Student: A cysteine set among glycines marks a loop of our target, an FeS cluster biogenesis domain-containing protein. What suits such a surface?

The target: MTTAVTISDRAARRIGEILKGEGSGAMLRISVEGGGCSGFQYKFDIDRARTDDDLVIEQDNAVVLVDSASQPFLAGSQVDFVDDLIGASFRVNNPNATASCGCGTSFSI

The starting minibinder, 86 residues long: SNMSAEEIIKKAKKEIEKMVNKAVREALRVGKKKVLKEAKKEIMKKYFKKYKKVLKKHGKEAAQQILNLIIEADKIIKKYMKLIKD

In silico complex, binder last:
Amino acid sequence: MTTAVTISDRAARRIGEILKGEGSGAMLRISVEGGGCSGFQYKFDIDRARTDDDLVIEQDNAVVLVDSASQPFLAGSQVDFVDDLIGASFRVNNPNATASCGCGTSFSI
Amino acid sequence: SNMSAEEIIKKAKKEIEKMVNKAVREALRVGKKKVLKEAKKEIMKKYFKKYKKVLKKHGKEAAQQILNLIIEADKIIKKYMKLIKD
């Protein structure tokens, strides 16, 4: 499945705020790495370079990259942002995940 | 000389199967899920890196085969974690 990653409106606004603070050319890279308590984990990094193989998502002032290795794990996912009394964090609503642990930064497939 | 994608995948399969079998035998011997949890972390970390390297050098089809090996290893480890009561 090659379905793109989506970004919720509130996540796009928060990402735009973060990137504005990072200066010209900053983009948010979302990736999957092996490891973590459930086998895989999401990573969020500021990046100023991209490749032709990156999935690029532009929404409002947000520019988000997903590397080609991570795309199969994230296909169909929505990146959301939750800000409540407990705290503020990005959430990845991932249809490919069968379990997650902790604050949602690790998952299994 | 460079290994072909098929040779890389075959080697990775043998290595992953050996690591999983060793971890399962030890976990059953000592009766501890922790042995499987640690082996899973090691396997996922090592072979996700391999998956990314294969994707870059050999393309999506070869990389998918490495990914399938990782997924199968995870299924086996999960099965044995359910069997261990600790």

Tutor: All structures and binding outcomes here are computed, not measured. Each round makes swaps in the best binder so far, called the parent. Residues are the binder's unless I assign them to the target.

Student: What do p.Lys52Pro in helix 2 and p.Leu67Ala in helix 3 do?

Tutor: Predicted binding is reduced. Neither this variant nor the starting design docks reliably, so contacts offer no explanation, though proline may disrupt helix 2.

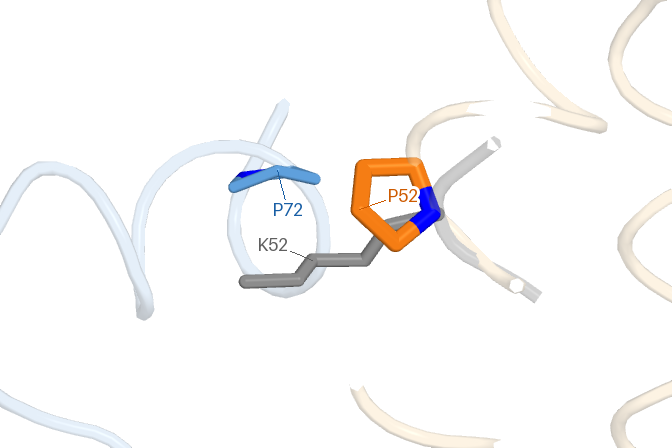
p.Lys52Pro overlaid near target Pro72, with the old side chain gray, the new orange and the target blue. These views use one predicted model apiece and draw its polar contacts as dashes; some don't hold up in repeat predictions, and the text doesn't count them.

Student: And p.Tyr51Lys in helix 2, with p.Ile70Thr and p.Asp74Asn in helix 3?

Tutor: That scores below the start, which remains the parent. Placement is still uncertain, so blaming lost hydrophobic surface is only a guess.

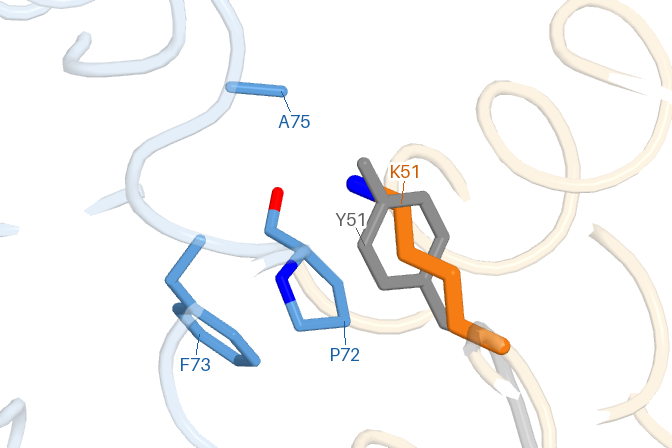
p.Tyr51Lys overlaid near target Pro72, Phe73 and Ala75.

Student: What about p.Asp74Gln and p.Lys78His, both in helix 3?

Tutor: Predicted binding is improved, and both swaps carry forward. The binder now has a credible placement: Gln74 hydrogen-bonds to the backbone of target Ile109, while His78 grazes target Ser108. Glutamine is longer than aspartate and can donate hydrogen bonds, which may suit that backbone, but neither swap is tested alone.

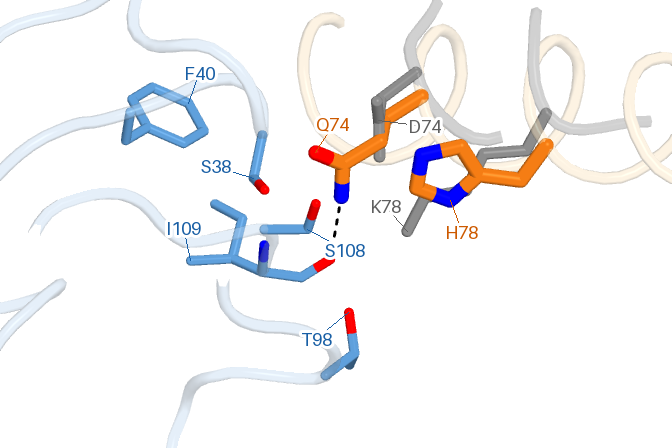
p.Asp74Gln and p.Lys78His beside target Ser38, Ser108 and Ile109.

Student: How do p.Phe48His and p.Tyr51Phe fare?

Tutor: They score far below the parent. There, Phe48 on helix 2 nestles against target Val32, Glu33, Gly34, Phe40 and Phe73. Tyr51 lies against target Ala69 and Phe73, hydrogen-bonding to that alanine's backbone. A more polar ring at 48 and a missing hydroxyl at 51 could each explain why docking becomes uncertain.

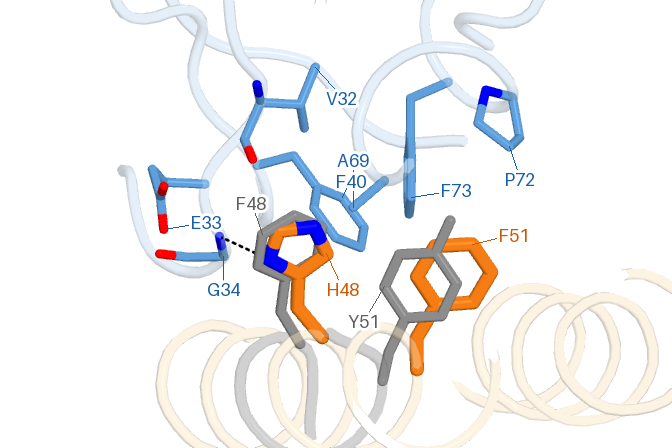
p.Phe48His and p.Tyr51Phe beside target Phe40, Ala69 and Phe73.

Student: Suppose we take p.Lys45Arg, p.Tyr51Arg and p.Ile71Val.

Tutor: Predicted binding is sharply reduced, with no dependable placement. In the parent, Lys45 skims target Gly34 and Gly35, and Ile71 meets target Ile109. Valine may fall short there, and arginine probably replaces tyrosine's ring poorly.

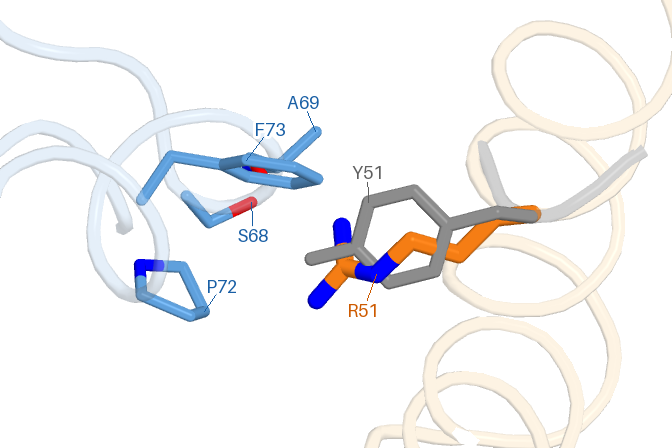
p.Tyr51Arg overlaid near target Ala69 and Phe73.

Student: And p.Lys41Thr, p.Tyr51Phe, p.Leu67Val and p.Ile70Leu?

Tutor: This round scores below the parent, and its docking is unclear. Lys41 and Ile70 only brush target Gly36 and Phe40, respectively, whereas Leu67 rests against target Phe73. Shortening that leucine or losing Tyr51's hydrogen bond may matter more.

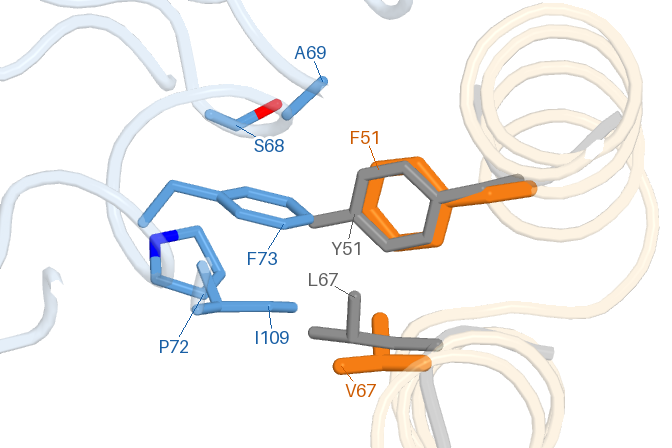
p.Tyr51Phe and p.Leu67Val beside target Ala69, Pro72 and Phe73.

Student: What comes of p.Lys40Arg with p.Phe48Asn?

Tutor: Predicted binding is greatly reduced, and the binder finds no clear seat. Lys40 has only glancing contact with target Ser38 and Ser108, so I suspect the small, polar asparagine, which cannot match phenylalanine's hydrophobic surface.

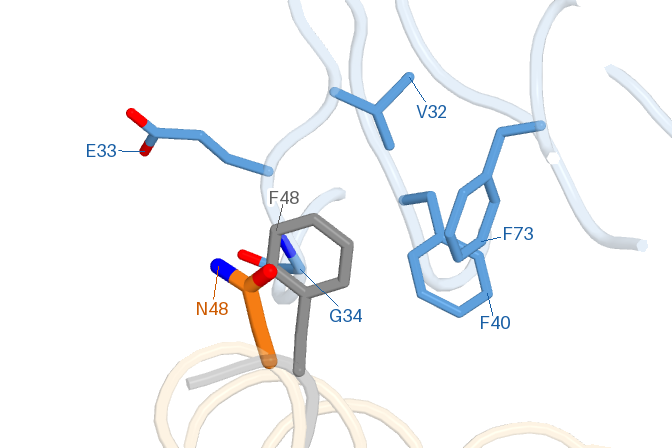
p.Phe48Asn overlaid near target Val32, Phe40 and Phe73.

Student: How about p.Lys41Ser, p.Phe48Trp, p.Tyr51Phe and p.Leu55Arg?

Tutor: Together they score far below the parent, without a trustworthy placement. Tryptophan may crowd Phe48's niche, Tyr51's hydroxyl is gone, and arginine brings charge where Leu55 sits against target Ser68 and Ala69.

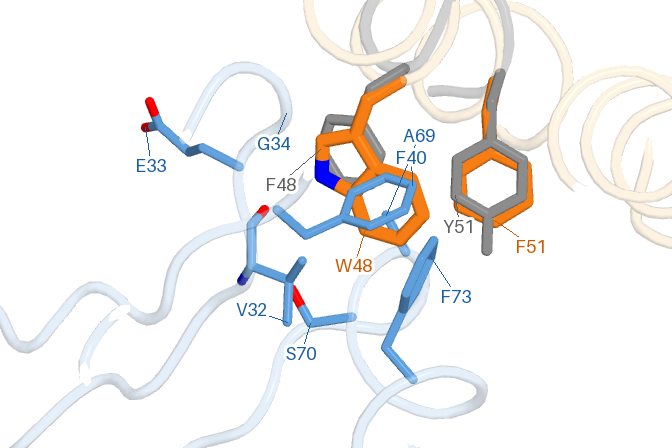
p.Phe48Trp and p.Tyr51Phe overlaid near target Phe40, Ala69 and Phe73.

Student: And p.Asn2His in a loop, with p.Tyr47Asp in helix 2?

Tutor: The pair scores above the parent and is kept. Neither position holds a steady target contact, before or after. Elsewhere, Lys40 gains a hydrogen bond to the backbone of target Ser38, suggesting an indirect effect that the contacts don't explain.

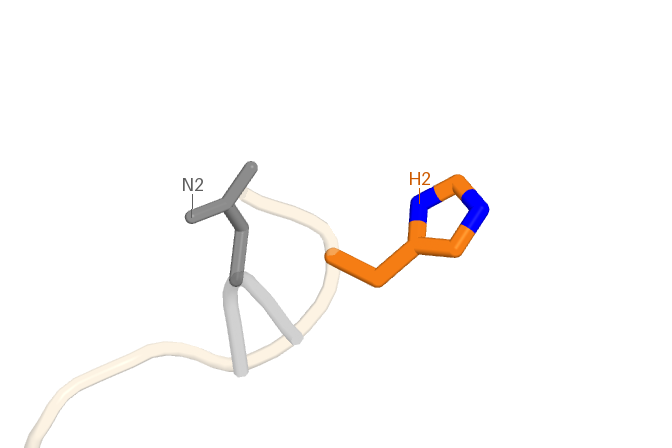
p.Asn2His in overlay, with no target residue close enough to draw.

Student: What about p.Lys41Tyr and p.Phe48Gln?

Tutor: Predicted binding is much reduced, and docking turns doubtful. Lys41 in this parent leans on target Cys37, the loop's cysteine. Tyrosine may fit awkwardly there, while glutamine probably suits Phe48's hydrophobic neighbours poorly.

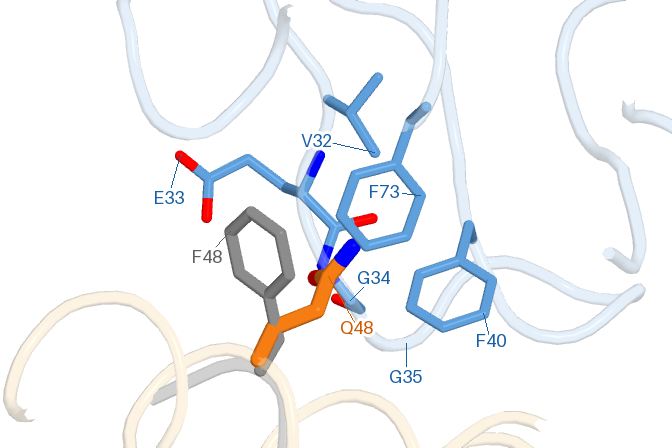
p.Phe48Gln overlaid near target Val32, Phe40 and Phe73.

Student: Take p.Phe48Met, p.Tyr51Trp and p.His78Tyr.

Tutor: That scores far below the parent, with placement unresolved. Methionine lacks a flat ring, tryptophan lacks the hydroxyl, and tyrosine adds bulk near target Ser108. Hydrophobicity without the matching shape may not suffice.

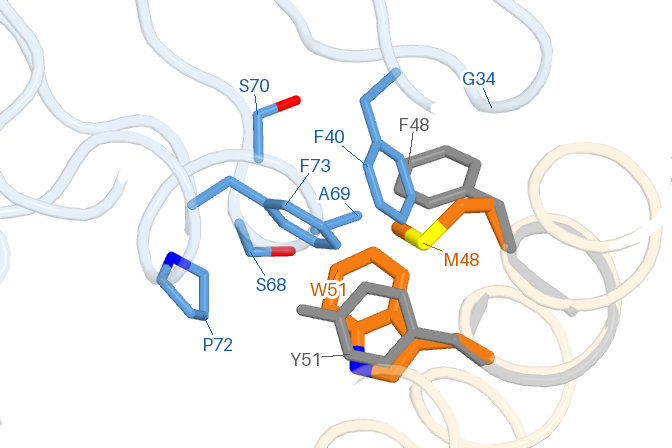
p.Phe48Met and p.Tyr51Trp overlaid near target Phe40, Ala69 and Phe73.

Student: And p.Lys41Arg with p.Phe48Gly?

Tutor: Predicted binding is heavily reduced, and no reliable complex emerges. Arginine keeps the charge at 41, so glycine is the likelier cause: it removes the ring that meets target Phe40 and Phe73, and tends to loosen helices.

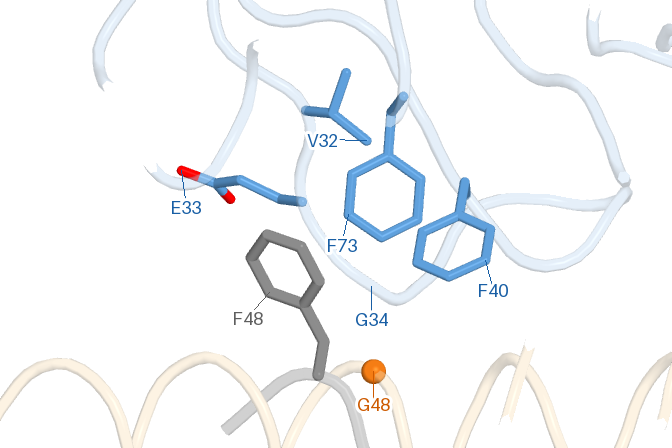
p.Phe48Gly beside target Val32, Phe40 and Phe73.

Student: What do p.Lys45Leu, p.Phe48His and p.Lys52Pro give?

Tutor: A variant that scores far below the parent and docks ambiguously. In the parent, Lys45 lies against target Gly34, and Lys52 grazes target Glu33 and Ala69. Histidine may weaken the hydrophobic packing, while proline may distort the helix carrying all three positions.

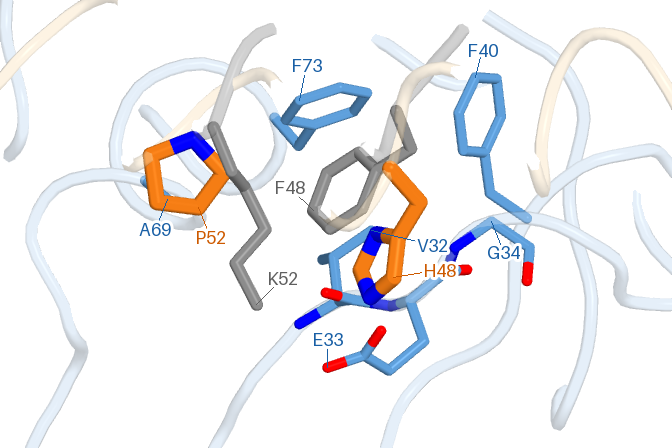
p.Phe48His and p.Lys52Pro overlaid near target Glu33, Phe40 and Ala69.

Student: How does p.Lys45Glu with p.Gln74Asn do?

Tutor: Predicted binding is strongly reduced, although the binder stays seated. Glu45 still meets target Gly34, and Lys41 gains contact with target Gly36. Asn74 keeps the backbone hydrogen bond but loses glutamine's packing against target Ser108 and Ile109. That loss may be responsible, or perhaps Glu45 repels target Glu33.

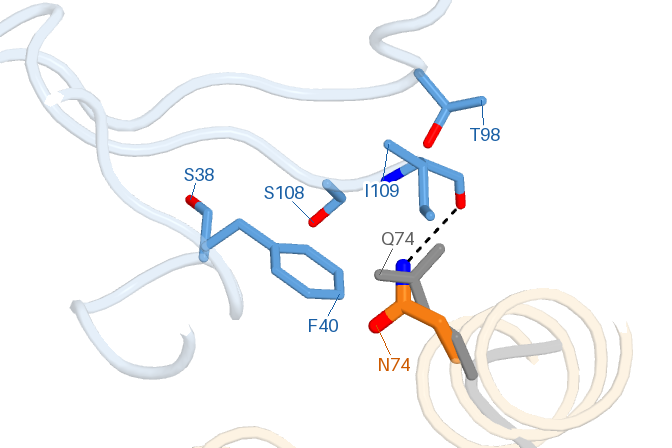
p.Gln74Asn beside target Phe40, Ser108 and Ile109.

Student: And p.Lys45Leu with p.Ile71Val?

Tutor: They score far below the parent, leaving the placement in doubt. Leucine removes a charge beside target Gly34, and valine trims the side chain touching target Ile109. Either could be costly.

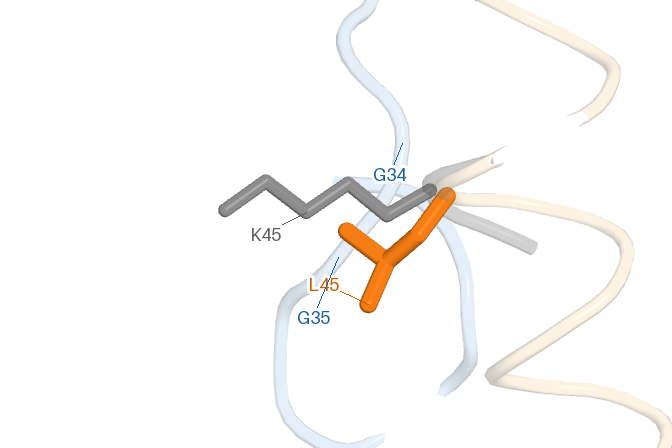
p.Lys45Leu beside target Gly34 and Gly35.

Student: What of p.Lys40Ser, p.Tyr51Ile, p.Leu67Ile and p.His78Thr?

Tutor: Predicted binding is steeply reduced, and docking is unreliable. Serine is probably too short for Lys40's hydrogen bonds to target Ser38 and Ser108. Tyr51's ring and hydroxyl disappear, and three new beta-branched residues may strain the helices.

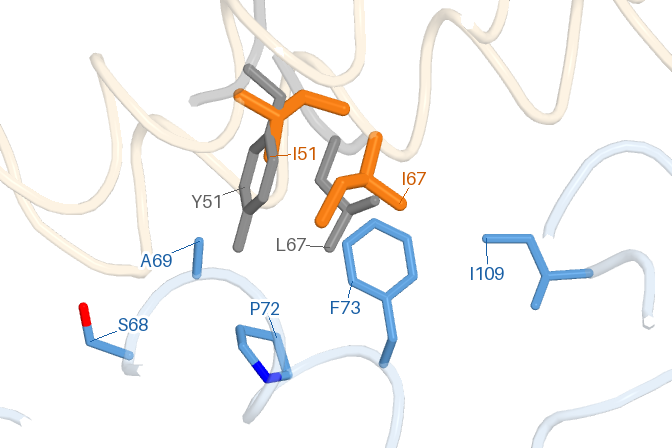
p.Tyr51Ile and p.Leu67Ile beside target Ala69, Pro72 and Phe73.

Student: And p.Lys40Leu, p.Leu67Met, p.Glu72Lys and p.Asp86Asn?

Tutor: Predicted binding is improved, making this the parent. Leu40 trades lysine's hydrogen bonds for packing against target Ser38 and Gly39, and the longer Met67 reaches target Pro72 as well as Phe73. Positions 72 and 86 make no lasting contact.

Meanwhile, Met44 shifts from target Phe40 to Gly34, Lys52 settles against target Ala69, and His78 hydrogen-bonds to the backbone of target Ser38. Broader packing plausibly helps, but no single swap can take the credit.

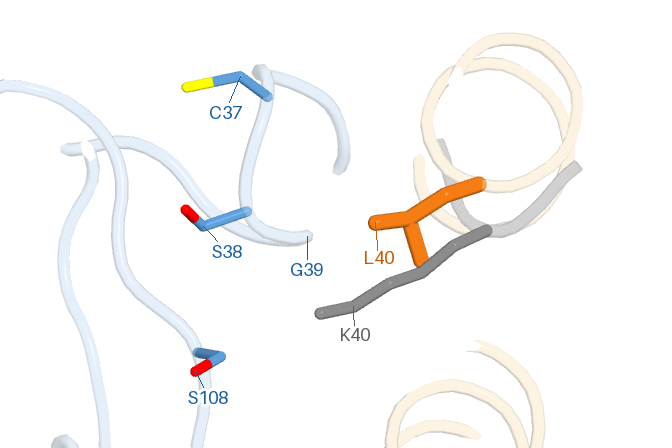
p.Lys40Leu beside target Cys37, Ser38 and Gly39.

Student: What happens with p.Tyr51Asp and p.Ile70Met?

Tutor: The variant scores far below the parent and has no convincing placement. Aspartate puts a short, charged group where a ring meets target Ala69 and Phe73, probably a poor match. Methionine may also disturb Ile70's fit against target Phe40.

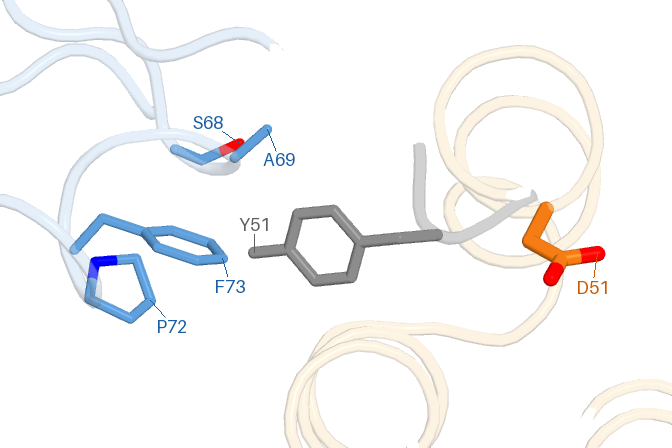
p.Tyr51Asp overlaid near target Ala69 and Phe73.

Student: And p.Lys50Val in helix 2, with p.Gln65Arg and p.Asn68Met in helix 3?

Tutor: This scores above the parent, and all three are kept. None of these positions steadily touches the target in either design. Lys75 gains a hydrogen bond to the backbone of target Ile109, but the contacts don't reveal why.

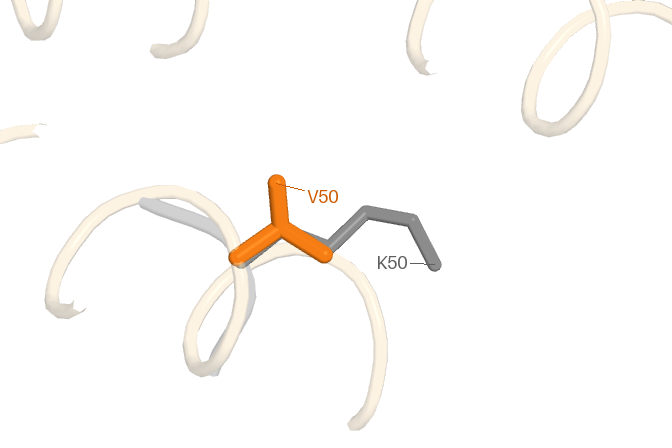
p.Lys50Val, with no target residue close enough to draw.

Student: Which design is best overall?

Tutor: That last one, which scores far above the start and has a confidently predicted interface. It carries p.Asn2His, p.Lys40Leu, p.Tyr47Asp, p.Lys50Val, p.Gln65Arg, p.Leu67Met, p.Asn68Met, p.Glu72Lys, p.Asp74Gln, p.Lys78His and p.Asp86Asn.

Its sequence: SHMSAEEIIKKAKKEIEKMVNKAVREALRVGKKKVLKEALKEIMKKDFKVYKKVLKKHGKEAAQRIMMLIIKAQKIIHKYMKLIKN

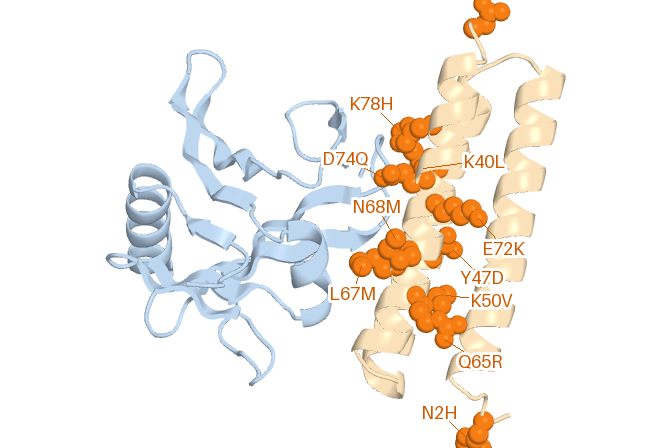
The final complex, with the target pale blue, the binder pale orange and changed side chains as orange spheres.

Student: So what does this target want from a binder?

Tutor: The predictions favor two aromatics on helix 2: Phe48 against target Val32, Phe40 and Phe73, and Tyr51 with its hydrogen bond to target Ala69. Hydrophobic Leu55, Met67, Ile70 and Ile71 extend that surface. Leu40, Lys41 and Met44 lay aliphatic carbons along the target's glycine-rich stretch, and Lys52 forms a salt bridge with target Glu33. On helix 3, polar side chains with enough reach engage the backbone: Gln74 and Lys75 at target Ile109, and His78 at target Ser38.

They disfavor replacing Phe48, Tyr51 or Lys45, even with similar residues, shortening Ile71 or Gln74, and putting proline in helix 2. Because every round combines swaps, these preferences are inferences, best supported for keeping phenylalanine at 48 and tyrosine at 51.